# A minibinder on the strand edges of a helicase domain

The surface covered by the binder was largely hydrophobic, with two exposed strand edges flanked by helices and loops. It belonged to a DEAD/DEAH box helicase domain-containing protein from Neolentinus lepideus.

Target sequence: MEYTVSETLQPEVGTREWYQHVVAPALKYPRLHDFQLELALAIQNGLDGAILASCGMGKSACFYVPVKAAILRHGEALMILVVPTKALSEDQAKSANARGLRAVAINRDTMQAALNETPPRKLLNEVETGLWDLAIMAPCDSMKECSP

Starting binder, 94 residues: HKVRVEREEADDKDDEDEVEEEFEELMMELIIDLYEKPRDGSRPVILFIDFGDDFIVFFPPGSRRSKDEEEEEEERERLKRLIRFLFDFARDRQ

Predicted structure:
Amino acid sequence: MEYTVSETLQPEVGTREWYQHVVAPALKYPRLHDFQLELALAIQNGLDGAILASCGMGKSACFYVPVKAAILRHGEALMILVVPTKALSEDQAKSANARGLRAVAINRDTMQAALNETPPRKLLNEVETGLWDLAIMAPCDSMKECSP
Amino acid sequence: HKVRVEREEADDKDDEDEVEEEFEELMMELIIDLYEKPRDGSRPVILFIDFGDDFIVFFPPGSRRSKDEEEEEEERERLKRLIRFLFDFARDRQ
Repeated sequence: MEYTVSETLQPEVGTREWYQHVVAPALKYPRLHDFQLELALAIQNGLDGAILASCGMGKSACFYVPVKAAILRHGEALMILVVPTKALSEDQAKSANARGLRAVAINRDTMQAALNETPPRKLLNEVETGLWDLAIMAPCDSMKECSP
Repeated sequence: HKVRVEREEADDKDDEDEVEEEFEELMMELIIDLYEKPRDGSRPVILFIDFGDDFIVFFPPGSRRSKDEEEEEEERERLKRLIRFLFDFARDRQ
């Protein structure tokens, strides 16, 4: 029986092997957990849903892996990540940028700061025109998000 | 403290609530516009909603391109209700 191993020994795009050997290193992850892979594959297959995810369980990769995979598969992609607080939007943007994604926090404070620049910047226009891979949006203007 | 303060607080609360609701509605509309209106239909757009310590709800690319304007409006309104519900639920728990 004649068979051809992958011509380049590269994993087929969109497989679990591809995620572990291509997407994970691109984000500087040594290895992805099964739940992160399952979530990314669900998104890739056009499924919506919900997962239970808590801090410290590799939750950030749940956001970064699907959008990175989409960029690699399609040449560009955007994730809109909605978070409950302004602080979370800014923390996630910092973390994503450290992993090589172009991430911007969009909340009342960052939008105002951008408008105060010379010339003024409109962050949402930047998202629409493809400057960002990840737009982390905090729609609630919570002034009480100062407690532990 | 509540009787007179509640009346004045209600006035302040009405103004604060109105401003907060206007910003939340603006952001919700912008989120939905970004998700449903890809620039030329070629850029995939993924939507994730993070409830903090409980759930991540996710929506895949390509949930749109309906040529029926009525279907687009219904889908938009359904998504708006879902996002509003999820945020209200998360805020009440936090």

The binder's first strand paired with target Leu78 to Val82, and its second with target Gly49 to Ile51. Its first helix lay over target Leu124, Val127 and Met137. All structures and binding outcomes here came from computation, not measurement.

## The first strand and the helices beside it

Due to R43Y and I49W, the predicted interaction was essentially undisturbed, and the starting design was retained. Binder Tyr43 still rested on target Glu76, Ala77 and Leu78, but lost arginine's hydrogen bonds to the backbone of Val127 and Glu128. Binder Trp49, despite its bulk, reached only target Val82, as isoleucine had.

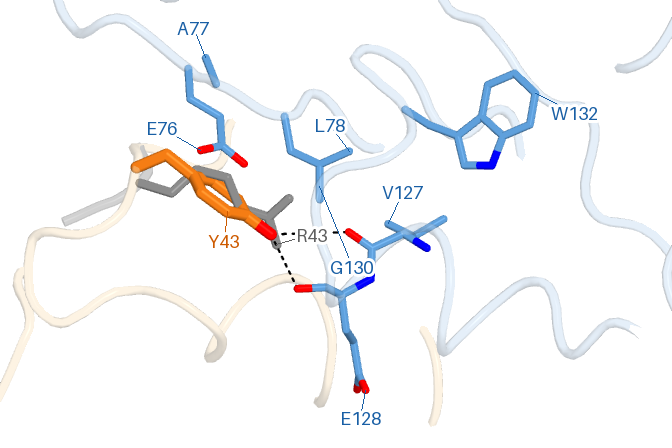
R43Y near target Glu76, Leu78 and Glu128, with the old side chain gray, the new one orange and target residues blue. Only one of the repeated predictions is pictured each time, with dashes for its possible hydrogen bonds; a bond that most other predictions lack is treated as absent in the text.

For L34Y with F87Y, the predicted binding outlook was negative. The tyrosines formed hydrogen bonds to the backbone of target Leu124 and Cys140, respectively, but binder position 87 left target Val83 and Pro84. The new bonds may not have repaid the cost of placing hydroxyls on a nonpolar surface.

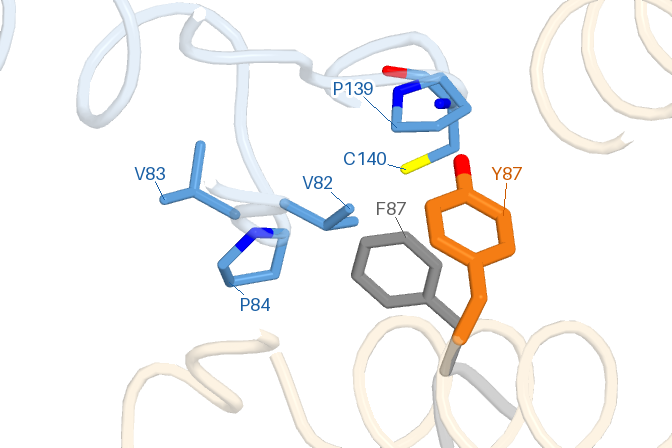
F87Y beside target Val82, Pro84, Pro139 and Cys140.

With F23Q, L47F and D50W in place, modelled binding was far weaker than for the best design so far. Binder Gln23 lost the ring's packing on target Arg108 and Pro139, while binder Phe47 kept to target Ile80. Binder Trp50 reached further, to target Leu88 and Gln92, but gave up the salt bridge with Lys59. Either loss could have outweighed the added surface.

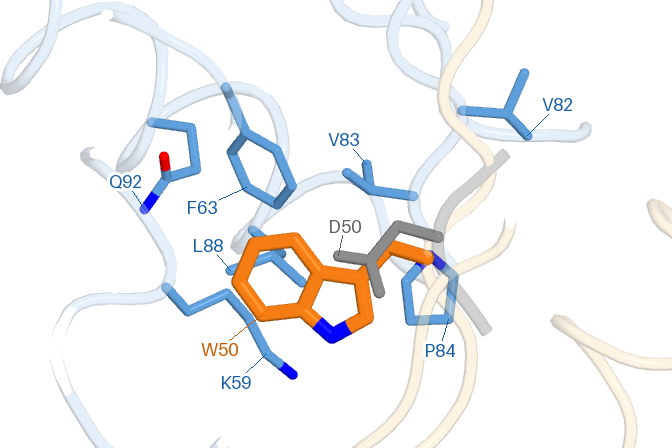
D50W among target Lys59, Phe63, Leu88 and Gln92.

## The second strand and the neighbouring loops

Against the target, the E24K, P60N variant was predicted to perform worse than the best design so far. Binder Lys24 still touched target Cys140, with its charge reversed. Binder Asn60 gained hydrogen bonds to target Ile43 and Asp48 but gave up proline's packing on Leu47 and Asp48, possibly a poor exchange.

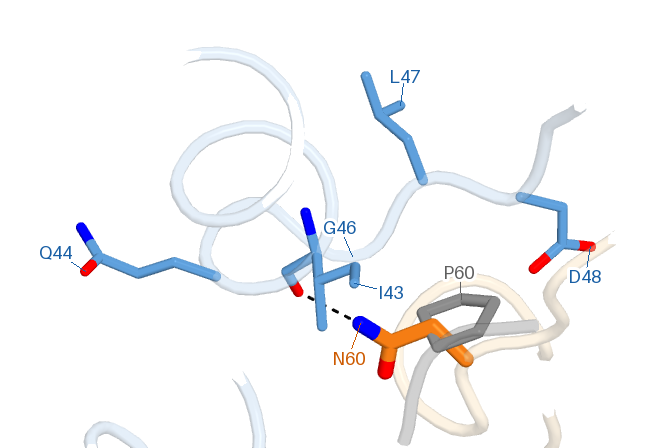
P60N beside target Ile43, Gly46, Leu47 and Asp48.

Computed affinity after R43K, I56R and F58Y stood below that of the best design so far. Binder Lys43 lacked arginine's hydrogen bonds. Binder Arg56 lost the pairing with target Ile51 and the packing on Phe63, and binder Tyr58 had no lasting contact. The second strand had apparently come loose, perhaps because a charge had replaced a hydrophobic anchor.

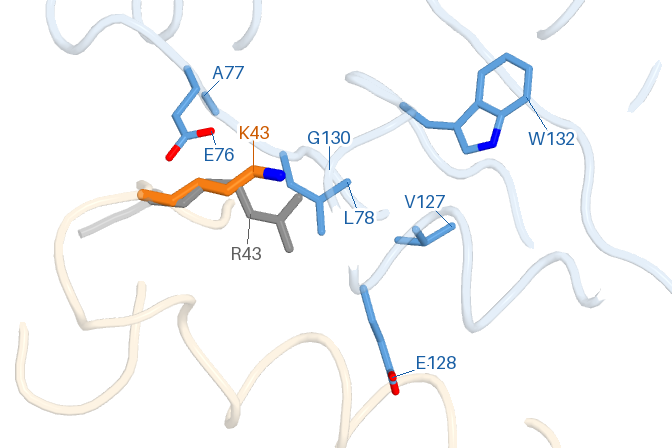
R43K near target Glu76, Leu78, Val127 and Glu128.

Judged against the best design so far, L30F, I49W and F58V conferred diminished predicted binding, and the binder shifted. Its Phe30 spread onto target Val127 and Met137, and its Trp49 stayed on Val82. Binder Val58, however, only grazed target Gly49 and Ala50, probably being too short to replace a ring that had reached Leu39 and Ile43.

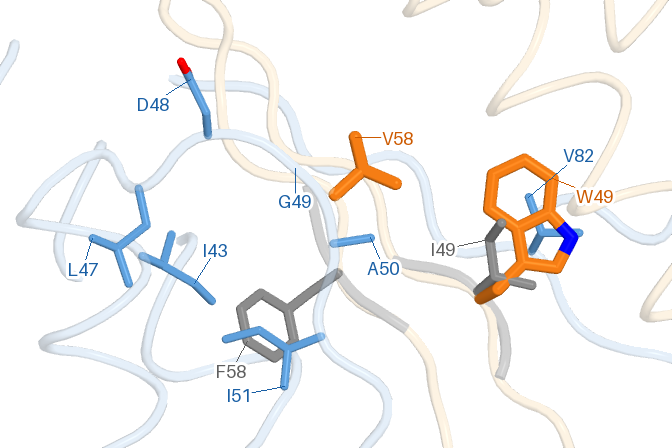
F58V and I49W with target Ile43, Gly49, Ala50 and Val82.

Due to I46K, F48V and F58L, the modelled interaction was severely undermined. The first strand kept its backbone pairing, but binder Lys46 left target Pro66 and Met79, and binder Val48 left target Leu39 and Ile43. Binder Leu58 lost both the ring's packing and the bond to target Gly49. Backbone pairing alone seemed insufficient once this hydrophobic cluster was thinned.

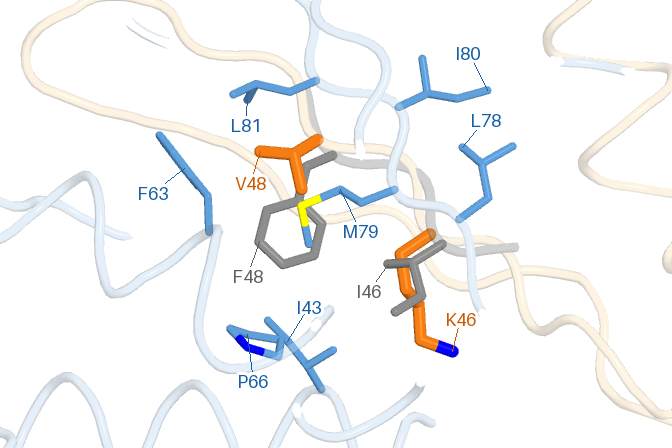
F48V and I46K among target Ile43, Phe63, Pro66 and Met79.

For R39N, R43K and L47Y, the predicted outlook was strongly negative. The binder could not be placed reliably, so no new contacts could explain the result. Binder Arg39 had only brushed target Glu128, Arg43 had bonded to the target backbone, and Leu47 had covered target Ile80, where a hydroxyl might have been unwelcome.

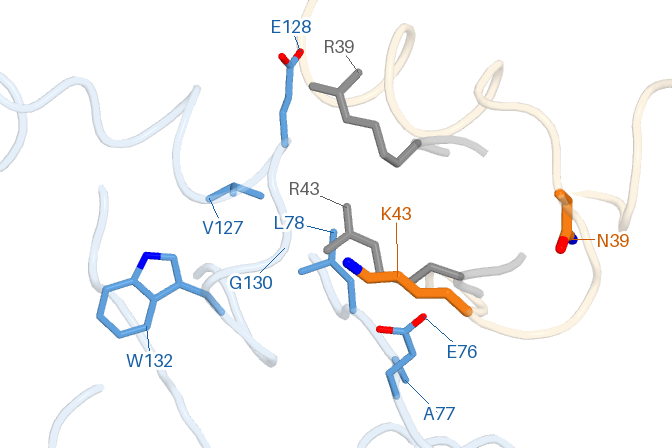
R43K and R39N near target Glu76, Val127 and Glu128.

## The hydrophobic patch and its rim

With F48L, F58Y and P60I in place, predicted binding was weaker than for the best design so far. Binder Leu48 traded target Leu39 and Ile43 for Leu81, while binder Ile60 traded packing on target Leu47 and Asp48 for Ile43 and a backbone hydrogen bond to Asp48. Binder Tyr58 this time stayed seated and added target Ala42. No single mutation could be blamed.

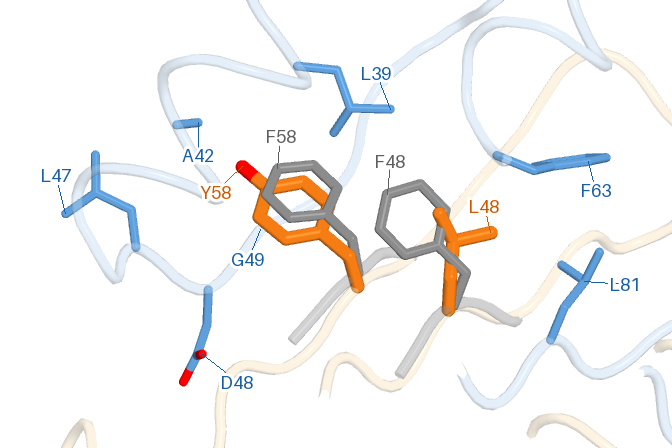
F48L and F58Y among target Leu39, Ala42, Phe63 and Leu81.

Against the target, the F48I, F55G, F59Y variant was predicted to perform better, and it became the best design so far. Binder Ile48 touched target Phe63, Met79 and Leu81, just as valine and leucine had, so those contacts did not explain the gain. Binder Gly55 gave up packing on target Leu52, and Tyr59 scarcely met target Asp48. Salt bridges appeared from binder Asp17 and Glu20 to target Lys144 and Arg108, and may have helped.

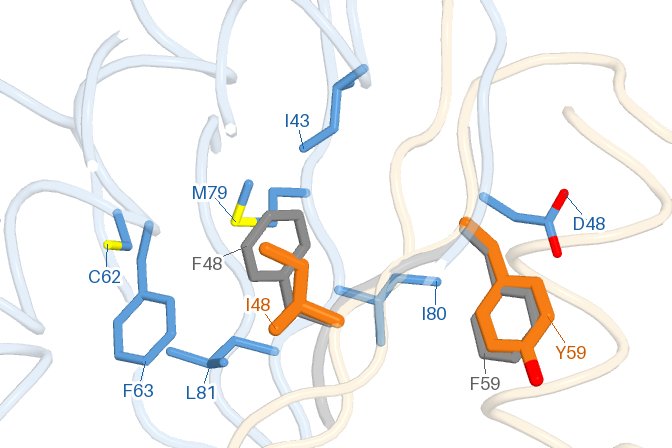
F48I and F59Y with target Asp48, Phe63, Met79 and Leu81.

Computed affinity after P38W and F58Y stood above that of the best design so far, and both were carried forward. Where proline had made no lasting contact, binder Trp38 covered target Glu76, Ala77, Leu78 and Gly130 and hydrogen-bonded to the Val127 backbone. Binder Arg43 gained a salt bridge with target Glu76, although the bridges from Asp17 and Glu20 disappeared. Since binder Tyr58 reproduced phenylalanine's contacts, the tryptophan was the likelier contributor.

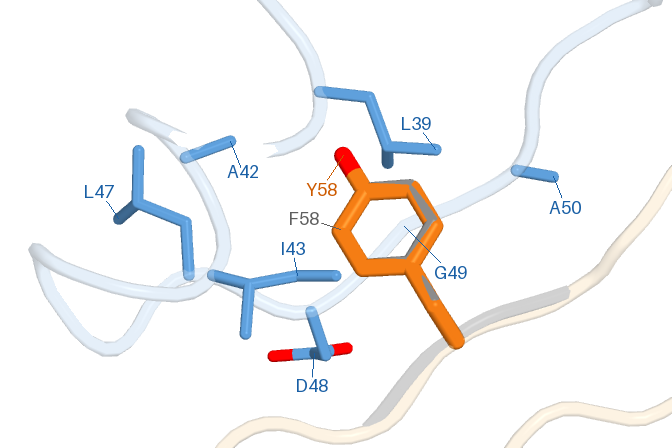
F58Y against target Leu39, Ala42, Ile43 and Gly49.

## The first helix and the strand pairings

Judged against the best design so far, D15R, D17E and I31T conferred no clear change in predicted binding and were not kept. Binder positions 15 and 17 stayed clear of the target. The smaller, more polar Thr31 retained target Met137 but lost Val82, perhaps offset by binder Leu86 settling on target Val83 and Pro84.

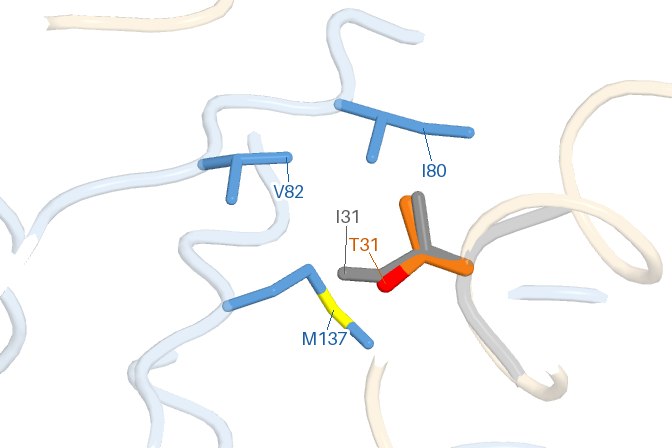
I31T beside target Ile80, Val82 and Met137.

Due to E9I, E21R and P60I, the predicted interaction was reinforced, and this became the best design so far. Binder Ile9 and Arg21 made no lasting contact, and Ile60 touched only target Asp48. The second strand, however, slid by one residue: binder Val57 replaced Ile56 in pairing with target Ile51, and Tyr59 took over the site on target Leu39 and Ala42. This new register might explain the gain, since P60I had earlier appeared in a design predicted to be weaker.

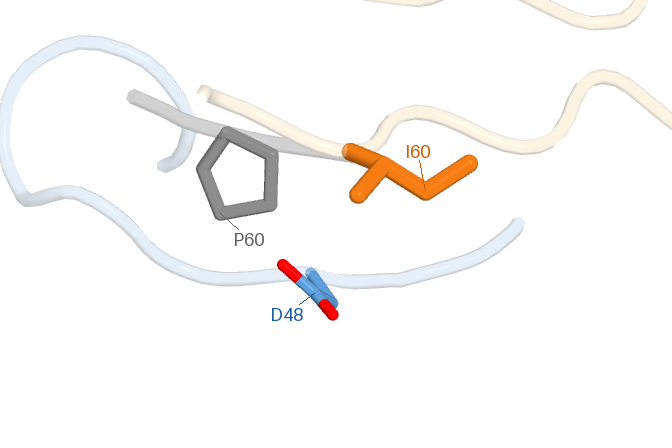
P60I beside target Asp48, with the old binder laid onto the new pose.

For D17E with V57I, the predicted outlook was neutral, and neither was adopted. Binder Glu17 remained out of contact. Binder Ile57 kept the backbone pairing with target Ile51, and its longer side chain packed on Ile51, Lys59 and Phe63, without evident benefit.

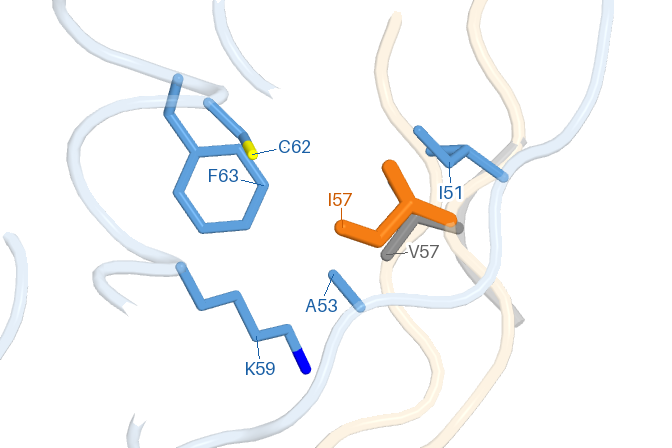
V57I among target Ile51, Lys59 and Phe63.

With E8F, P44A and A90L in place, modelled binding was far weaker than for the best design so far. Binder Phe8 made no lasting contact, Ala44 still met target His74, Ala77 and Leu78, and Leu90 still met target Pro84. Binder Glu20 and Phe23 lost their contacts with target Ser142 and Cys140, respectively. These changes hardly explained so large a drop, though losing proline may have loosened the loop.

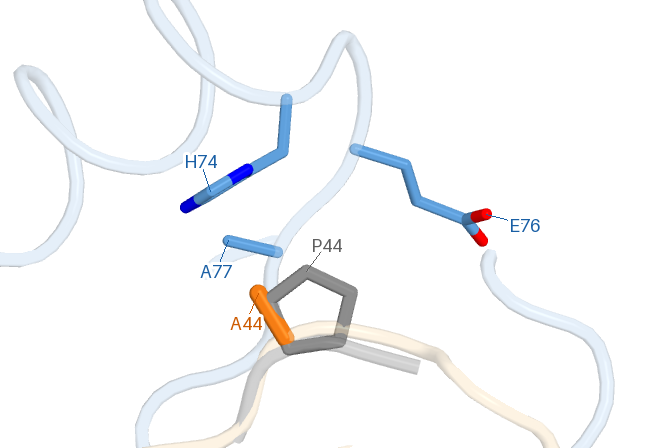
P44A beside target His74, Glu76 and Ala77.

## The interface as a whole

The best design overall carried E9I, E21R, P38W, F48I, F55G, F58Y, F59Y and P60I. Its interface was modelled with confidence, and its predicted binding far exceeded that of the starting design.

Final binder: HKVRVEREIADDKDDEDEVEREFEELMMELIIDLYEKWRDGSRPVILIIDFGDDGIVYYIPGSRRSKDEEEEEEERERLKRLIRFLFDFARDRQ

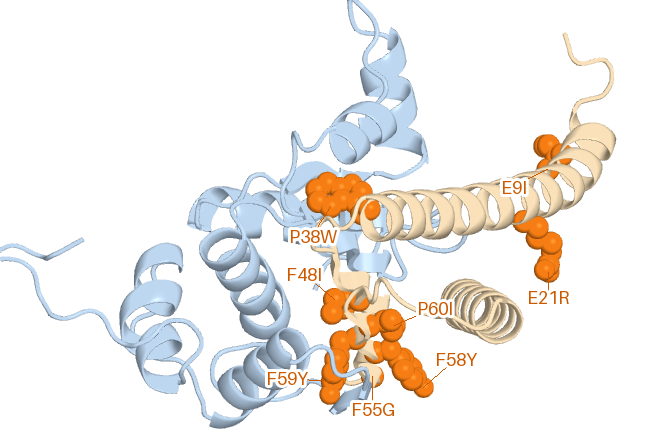
The final complex, with the target pale blue, the binder pale orange and side chains that differ from the start as orange spheres.

The predictions favored a binder that paired with both target strand edges and covered the adjoining surface with hydrophobic side chains, notably isoleucines at binder positions 46 and 48. They favored an aromatic ring over target Leu39 and Ile43, supplied by binder position 58 or 59 according to the register. Binder Phe23, Leu34 and Phe87 covered the other side of the interface, with Trp38 at the rim, while Asp50 and Arg43 complemented target Lys59 and Glu76.

Because mutations came in groups, the cautions remained inferences. The predictions argued against charges at binder positions 46 and 56, polar groups at 23, 34, 47 and 87, smaller replacements for the second strand's anchoring ring, and the loss of Asp50 or Pro44.